Interviewer: The target is a DUF192 domain-containing protein from Bacteria candidate phyla: MATALAFWGHTFIPATPAVDIGRVHIPVEIARDDASLQKGLSGRVSLDPEKGMLFVFPKPDIYPFWMPDMYFPIDIIWINSGYVVDITADVPNDFDPHNPKFYAPKTPVQYVLEVNAGFARTQNINIGDKAVLRI

The starting binder is a nanobody, numbered sequentially along its chain: QVQLVESGGGLVQAGDSLRLSCAASGLTVSTYNMGWFRQAPGREREFVASINPVDITKYGTDSVKGRFAISRDNAKNTMYLQMNSLKPEDTAVYYCAAGTPFSGVDDYKYWGQGTQVTVSS

Here is the predicted structure of the unmutated complex.
Amino acid sequence: MATALAFWGHTFIPATPAVDIGRVHIPVEIARDDASLQKGLSGRVSLDPEKGMLFVFPKPDIYPFWMPDMYFPIDIIWINSGYVVDITADVPNDFDPHNPKFYAPKTPVQYVLEVNAGFARTQNINIGDKAVLRI
Amino acid sequence: QVQLVESGGGLVQAGDSLRLSCAASGLTVSTYNMGWFRQAPGREREFVASINPVDITKYGTDSVKGRFAISRDNAKNTMYLQMNSLKPEDTAVYYCAAGTPFSGVDDYKYWGQGTQVTVSS
Repeated sequence: MATALAFWGHTFIPATPAVDIGRVHIPVEIARDDASLQKGLSGRVSLDPEKGMLFVFPKPDIYPFWMPDMYFPIDIIWINSGYVVDITADVPNDFDPHNPKFYAPKTPVQYVLEVNAGFARTQNINIGDKAVLRI
Repeated sequence: QVQLVESGGGLVQAGDSLRLSCAASGLTVSTYNMGWFRQAPGREREFVASINPVDITKYGTDSVKGRFAISRDNAKNTMYLQMNSLKPEDTAVYYCAAGTPFSGVDDYKYWGQGTQVTVSS
């Protein structure tokens, strides 16, 4: 009588994407294609206090960000060449489609990290901090 | 539903100035990457200038950068290209175009029909 055989192969748990800024480990969702870059965090009720969204662009540029359909305020952490190059803190979720407000870095960036408002202050994240992308 | 309509082209002499207009409907010029392109007969379409929602401008060549200026009027929902010190080499059909600011590439989705600029010696 044939017996069912159970095999245990190596199970590889894929590494969760993250950004390490100094000693702070931030698990992220990745926005990389046109649809996810455009949508971002829009429509979400909340973001886990310890997590973020990392926007990955094909080249450094001055990318304008805005807040349509956002339900919570955020910090925007602008990253280029392995460093935090700018921070836009406490961006309110008060978007007015008749008078849209845009937020942009002072210098070109290739990566943008969105986290809950106050996160950069609470975690002592500053311009010039090393940012290591685990993606 | 999106429509971009160029105007202001014509025949001018070398050294003259000309201002092109791009009137937009179905989109808001203040929230798109807006651009100008041109195409001369027998040549590939080339990038001339662009402006993004935070007023960062780019120009295709150093010659264009020193002579042309892109701008917009959000109240009129209209983009402009001021062309100064025109040369016969600027003769082309000029197109306005619009793309989303988040693509990260020059991915222009919407195009106008073009306006002819002819610069005589």

What is the site like?

Designer: It is mostly loops. The target's Ile62, Pro64, Phe65, Trp66, Phe102 and Ala104 offer nonpolar surface, with Asp61 at the edge and Leu37 and Gln38 on a helix. Both chains have a Phe102, so I specify which. Structures and outcomes here are all computed, with a prediction rather than an experiment deciding each verdict.

Interviewer: Each swap changes a binder residue in the incumbent, the best design so far. What do Asn52→Trp in CDR2 and Gly104→Phe in CDR3 do?

Designer: The modelled interface deteriorates sharply, with no reliable placement of the binder. Asn52 hydrogen-bonds to the backbone of target Ile62, while Gly104 has no stable contact. Losing that bond or crowding either loop could be responsible.

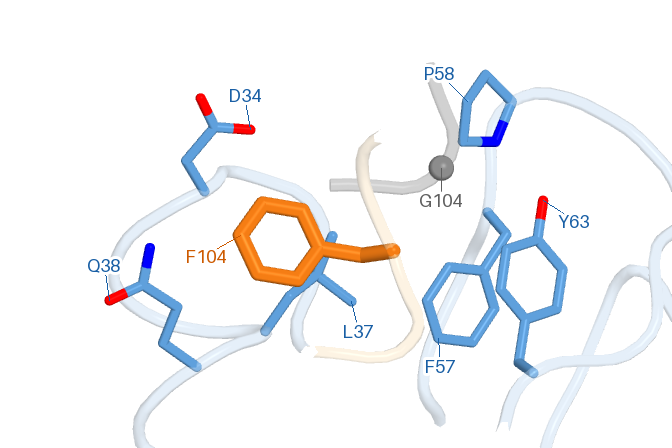
Gly104→Phe near target Leu37, Gln38, Phe57 and Tyr63, with the old residue gray, the new orange and the target blue. Throughout, dashed lines are the polar contacts of just the one model drawn; the discussion ignores those that don't recur across predictions.

Interviewer: What about Lys58→Phe in CDR2 with Ser103→Lys in CDR3?

Designer: They are predicted to be very harmful, leaving the pose uncertain. Phenylalanine cannot keep Lys58's salt bridge to target Asp61. Ser103 has no lasting contact, but its swap may contribute too.

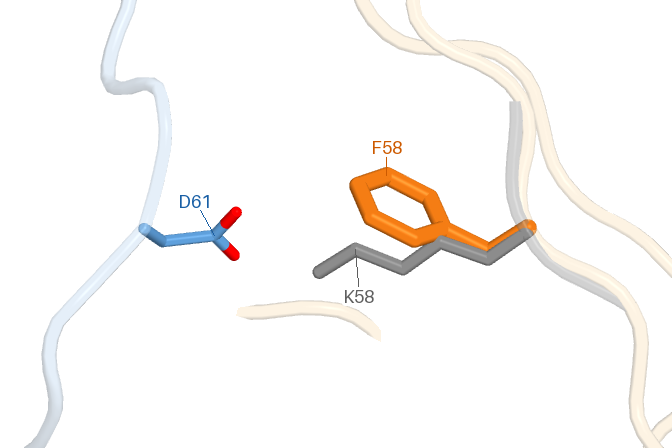
Lys58→Phe overlaid on the earlier pose, beside target Asp61.

Interviewer: And Val54→Thr in CDR2 with Thr100→Asp in CDR3?

Designer: This variant is far worse, and no dependable complex emerges. Val54 rests against target Pro64, Phe102 and Ala104, where a hydroxyl may be unwelcome. Thr100 only grazes target Gln38. Neither swap is tested alone here.

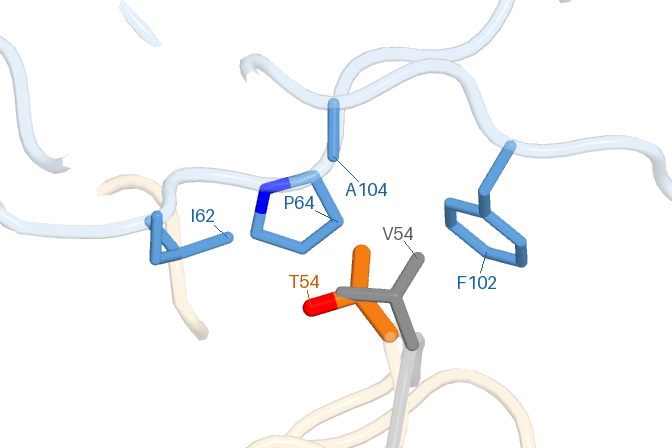
Val54→Thr overlaid on the earlier pose, with target Pro64, Phe102 and Ala104.

Interviewer: How do Ser30→Pro in CDR1 and Pro101→Arg in CDR3 fare?

Designer: The modelled interface improves, and this becomes the incumbent. Position 30 just brushes target Phe102 either way. Pro101 meets only target Pro64, whereas arginine lies against Pro64, Trp66 and Phe102 and hydrogen-bonds to Gln38 and the Pro64 backbone. Its long stem and polar tip seem suited to this mixed surface, though the swaps share the credit.

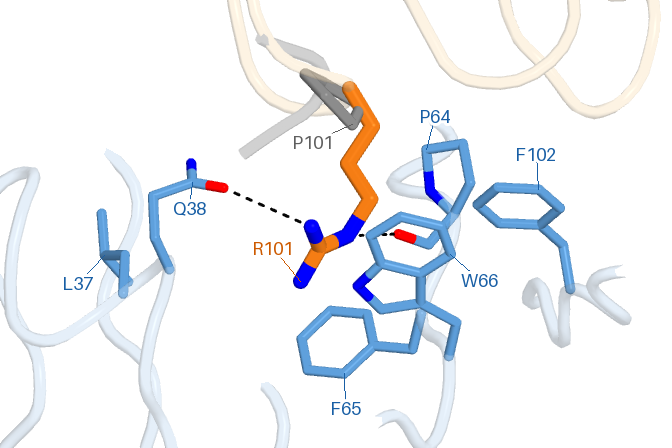
Pro101→Arg among target Gln38, Pro64, Trp66 and Phe102.

Interviewer: What happens with Pro53→Ile in CDR2 and Arg101→Phe?

Designer: The pair is predicted to be severely harmful, and the binder's position becomes unclear. Pro53 sits against target Pro64 and Phe102, and its ring may also shape CDR2. Phenylalanine, meanwhile, cannot supply arginine's hydrogen bonds.

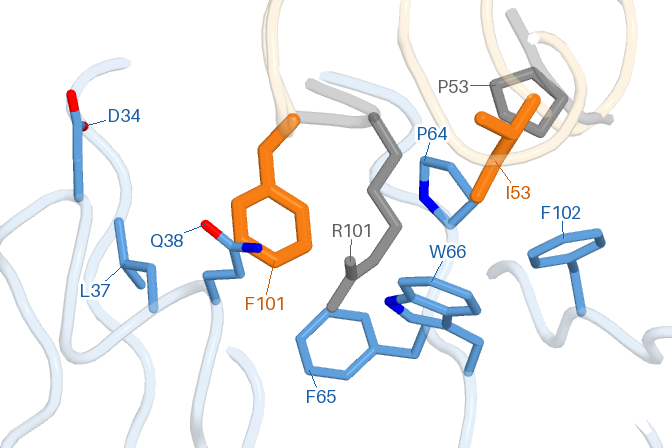
Pro53→Ile and Arg101→Phe, with target Gln38, Pro64, Trp66 and Phe102.

Interviewer: Take Thr31→Val in CDR1 with Thr100→Tyr.

Designer: The modelled interface deteriorates. Valine keeps threonine's contacts with target Trp66 and Phe102. In the incumbent, Thr100 hydrogen-bonds to target Gln38, while tyrosine only leans on it. That lost bond is a plausible cause, despite a new contact between binder Phe102 and target Pro64.

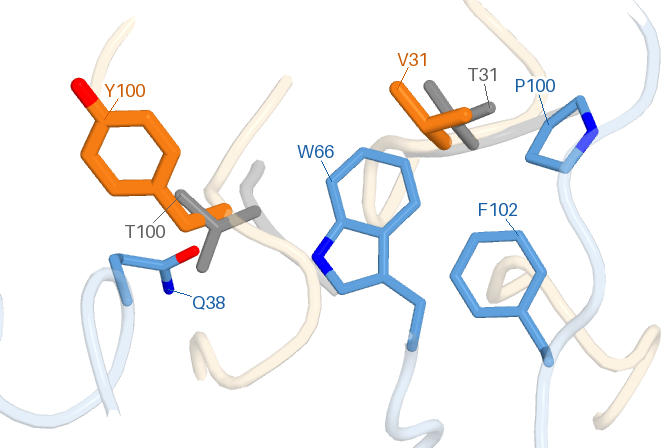
Thr31→Val and Thr100→Tyr, with target Gln38, Trp66 and Phe102.

Interviewer: What does Arg101→Ile do alone?

Designer: It is predicted to be harmful. Isoleucine retains only the packing on target Pro64 and makes neither hydrogen bond. Binder Thr100 also stops packing against Gln38, and binder Phe102 leaves Tyr63, although binder Val105 picks up target Lys59. Arginine appears to help seat its neighbours.

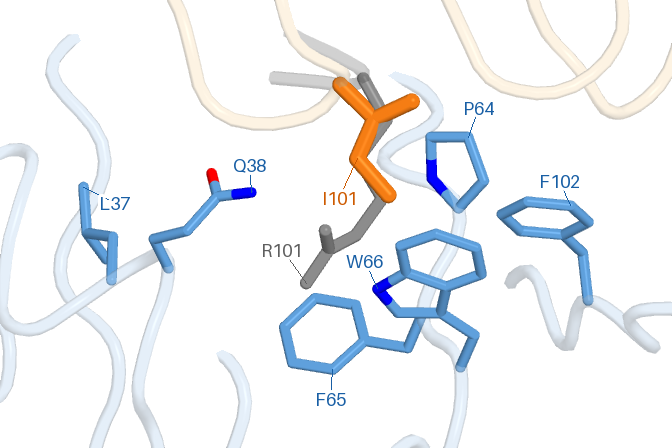
Arg101→Ile beside target Gln38, Pro64 and Trp66.

Interviewer: And Val54→Leu?

Designer: The modelled interface gets worse. Leucine still meets target Pro64 and Ala104 but misses target Phe102, and binder Asn52 loses its bond to the Ile62 backbone. Binder Phe102 gains contact with Pro64, yet I infer that the longer side chain unsettles CDR2.

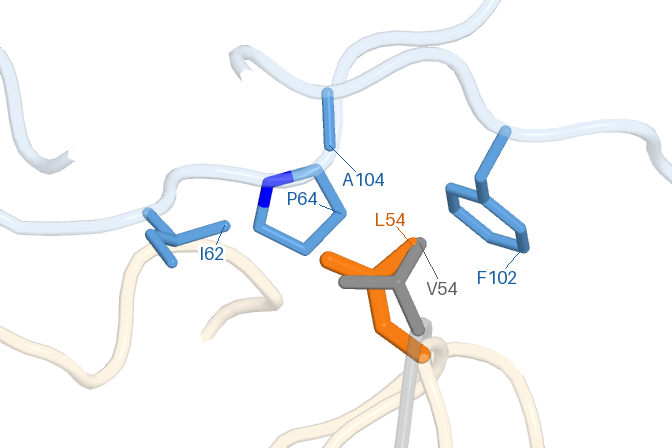
Val54→Leu with target Ile62, Pro64, Phe102 and Ala104.

Interviewer: How about Thr31→Asn with Thr100→Val?

Designer: They are predicted to do great harm, yielding no trustworthy pose. Asparagine may suit target Trp66 and Phe102 less well, and valine lacks a hydroxyl for bonding to Gln38. Either could matter.

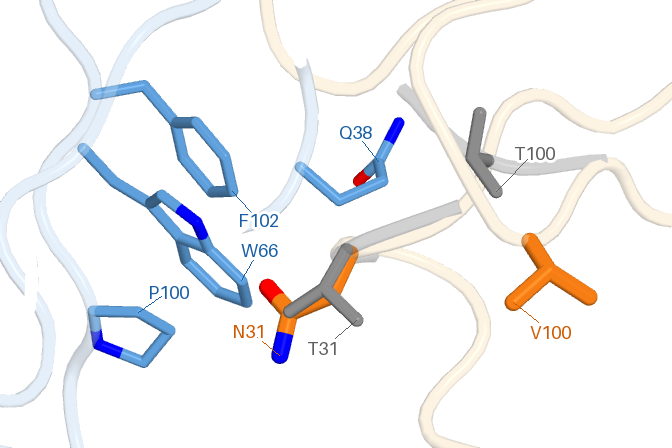
Thr31→Asn and Thr100→Val overlaid on the earlier pose, with target Gln38, Trp66 and Phe102.

Interviewer: What comes of Ile56→Leu in CDR2 with Thr100→Asp?

Designer: Together they are predicted to be helpful, and both carry forward. Leucine stays against target Ile62, and aspartate keeps the packing and hydrogen bond with Gln38. Binder Asp107 is no longer close to target Asp34, which may ease repulsion. Aspartate's acceptability here points toward Val54→Thr in the earlier pairing, though the background has changed.

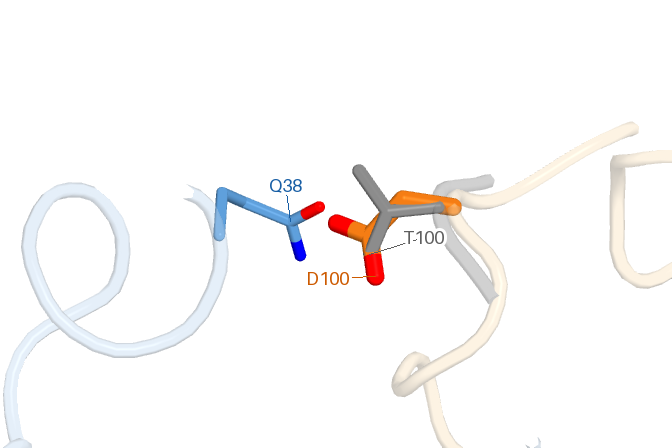
Thr100→Asp beside target Gln38.

Interviewer: And Pro30→Lys?

Designer: It is predicted to be harmless, with about the same result, so the incumbent stays. Lysine makes fuller contact with target Phe102 than proline does, without evident benefit.

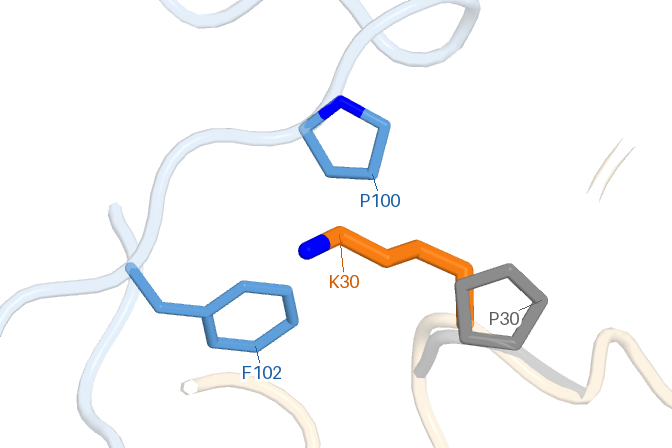
Pro30→Lys near target Pro100 and Phe102.

Interviewer: What does Leu56→Val do?

Designer: The modelled interface improves, giving a new incumbent. Both residues lie against target Ile62, so the contacts don't explain the gain. The compact side chain may simply fit more comfortably.

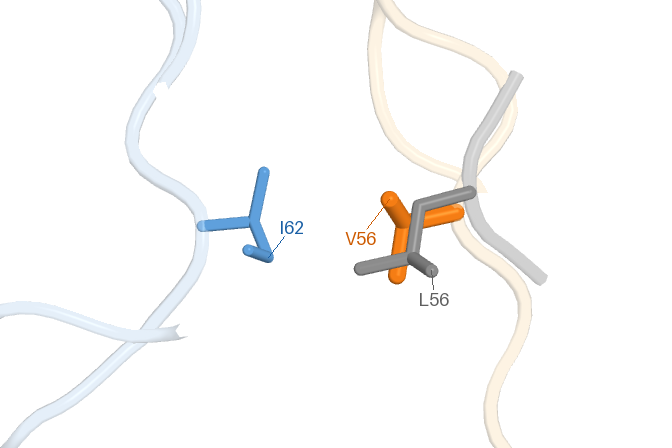
Leu56→Val against target Ile62.

Interviewer: Consider Arg101→Phe with Phe102→Ile, both in the binder's CDR3.

Designer: The modelled interface deteriorates greatly. Phe101 covers target Pro64, Trp66 and Phe102 but forfeits both hydrogen bonds. The incumbent's Phe102 nestles among target Leu37, Phe57, Tyr63 and Phe65, while isoleucine reaches only Leu37. Both losses could contribute.

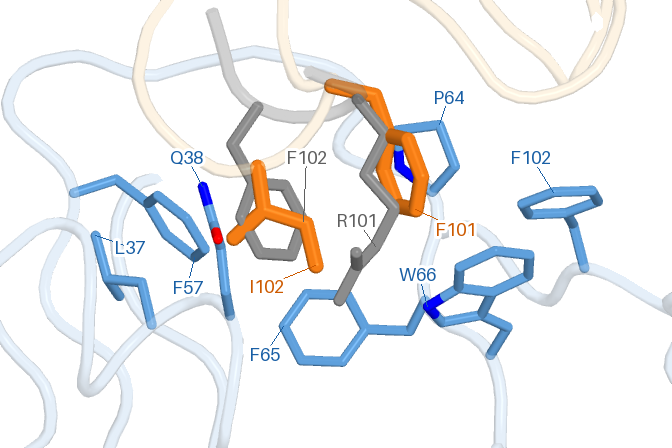
Arg101→Phe and Phe102→Ile, with target Leu37, Gln38, Phe57, Pro64 and Phe65.

Interviewer: And Thr31→Ile with the binder's Phe102→His?

Designer: That combination is predicted to be very harmful. Isoleucine preserves the contacts with target Trp66 and Phe102. Histidine keeps Phe57, Tyr63 and Phe65 and bonds to the Pro64 backbone, but loses Leu37. Binder Asn52 gains contact with Pro64, while Asp100 loses its bond to Gln38. A polar ring may suit this greasy pocket poorly, though its effect isn't isolated.

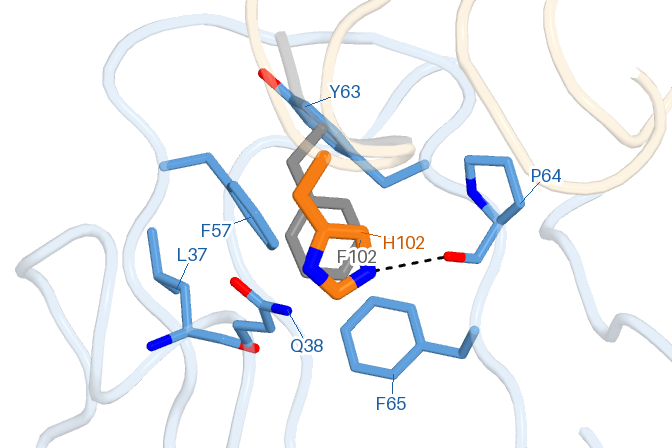
Phe102→His among target Leu37, Phe57, Tyr63, Pro64 and Phe65.

Interviewer: What about Val54→Met with Asp100→Ser?

Designer: The prediction is much worse, with no convincing docking arrangement. Methionine may be too long for valine's place against target Pro64, Phe102 and Ala104, and serine may engage Gln38 less well than aspartate.

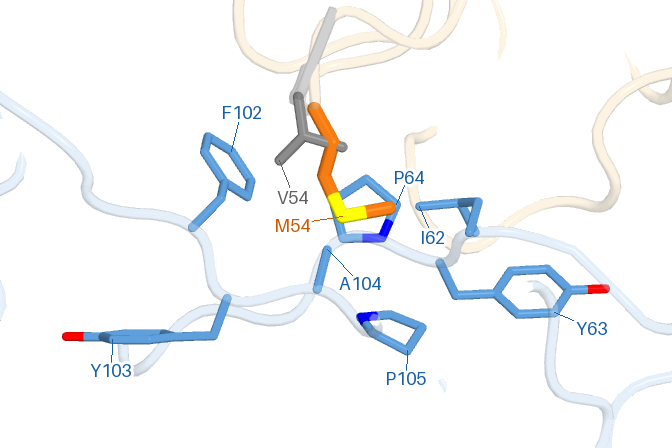
Val54→Met overlaid on the earlier pose, with target Pro64, Phe102 and Ala104.

Interviewer: And Arg101→Ser?

Designer: The modelled interface deteriorates steeply. Serine scarcely reaches target Pro64 and Phe102, and the hydrogen bonds and Trp66 contact disappear. Binder Phe102 trades target Tyr63 for Gln38, and binder Asp107 again approaches the like-charged target Asp34. Polarity without reach seems insufficient.

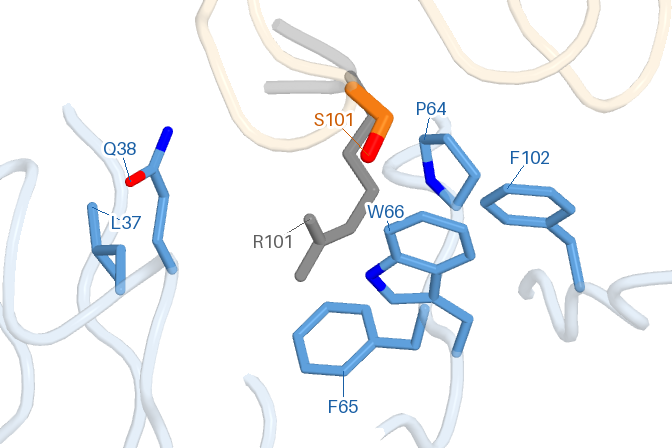
Arg101→Ser with target Gln38, Pro64, Trp66 and Phe102.

Interviewer: Which design is best overall?

Designer: The one carrying Ser30→Pro, Ile56→Val, Thr100→Asp and Pro101→Arg. Its predicted interface is confident and far better than the starting one.

Its sequence is: QVQLVESGGGLVQAGDSLRLSCAASGLTVPTYNMGWFRQAPGREREFVASINPVDVTKYGTDSVKGRFAISRDNAKNTMYLQMNSLKPEDTAVYYCAAGDRFSGVDDYKYWGQGTQVTVSS

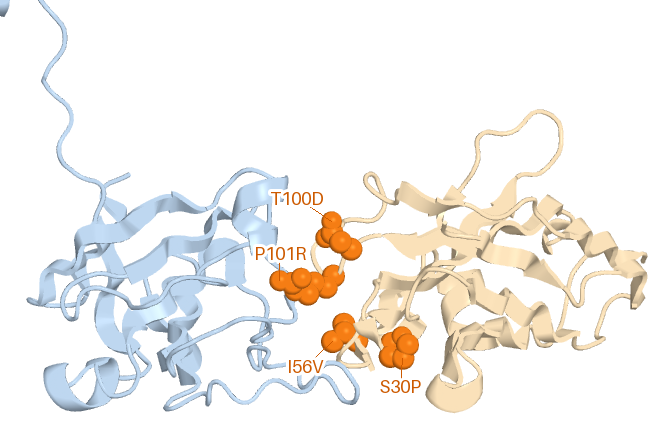
The whole final complex, with the target pale blue, the binder pale orange and changed side chains as orange spheres.

Interviewer: What does this target want from a binder?

Designer: In CDR3, the predictions favor arginine at 101, long enough to cover target Pro64 and Trp66 while hydrogen-bonding to Gln38 and the Pro64 backbone. They also favor a Gln38 bonding partner such as aspartate at 100, and phenylalanine at 102 for the pocket of Leu37, Phe57, Tyr63 and Phe65, though those positions change only in paired swaps.

In CDR2, they favor compact valines at 54, against target Pro64, Phe102 and Ala104, and at 56, against Ile62. Binder Thr31, Asn52, Pro53 and Lys58 seem worth keeping, again on paired evidence, while position 30 looks tolerant. The modelled results argue against short or purely nonpolar side chains at 101, longer or polar ones at 54, and trading hydrogen bonds for bulk.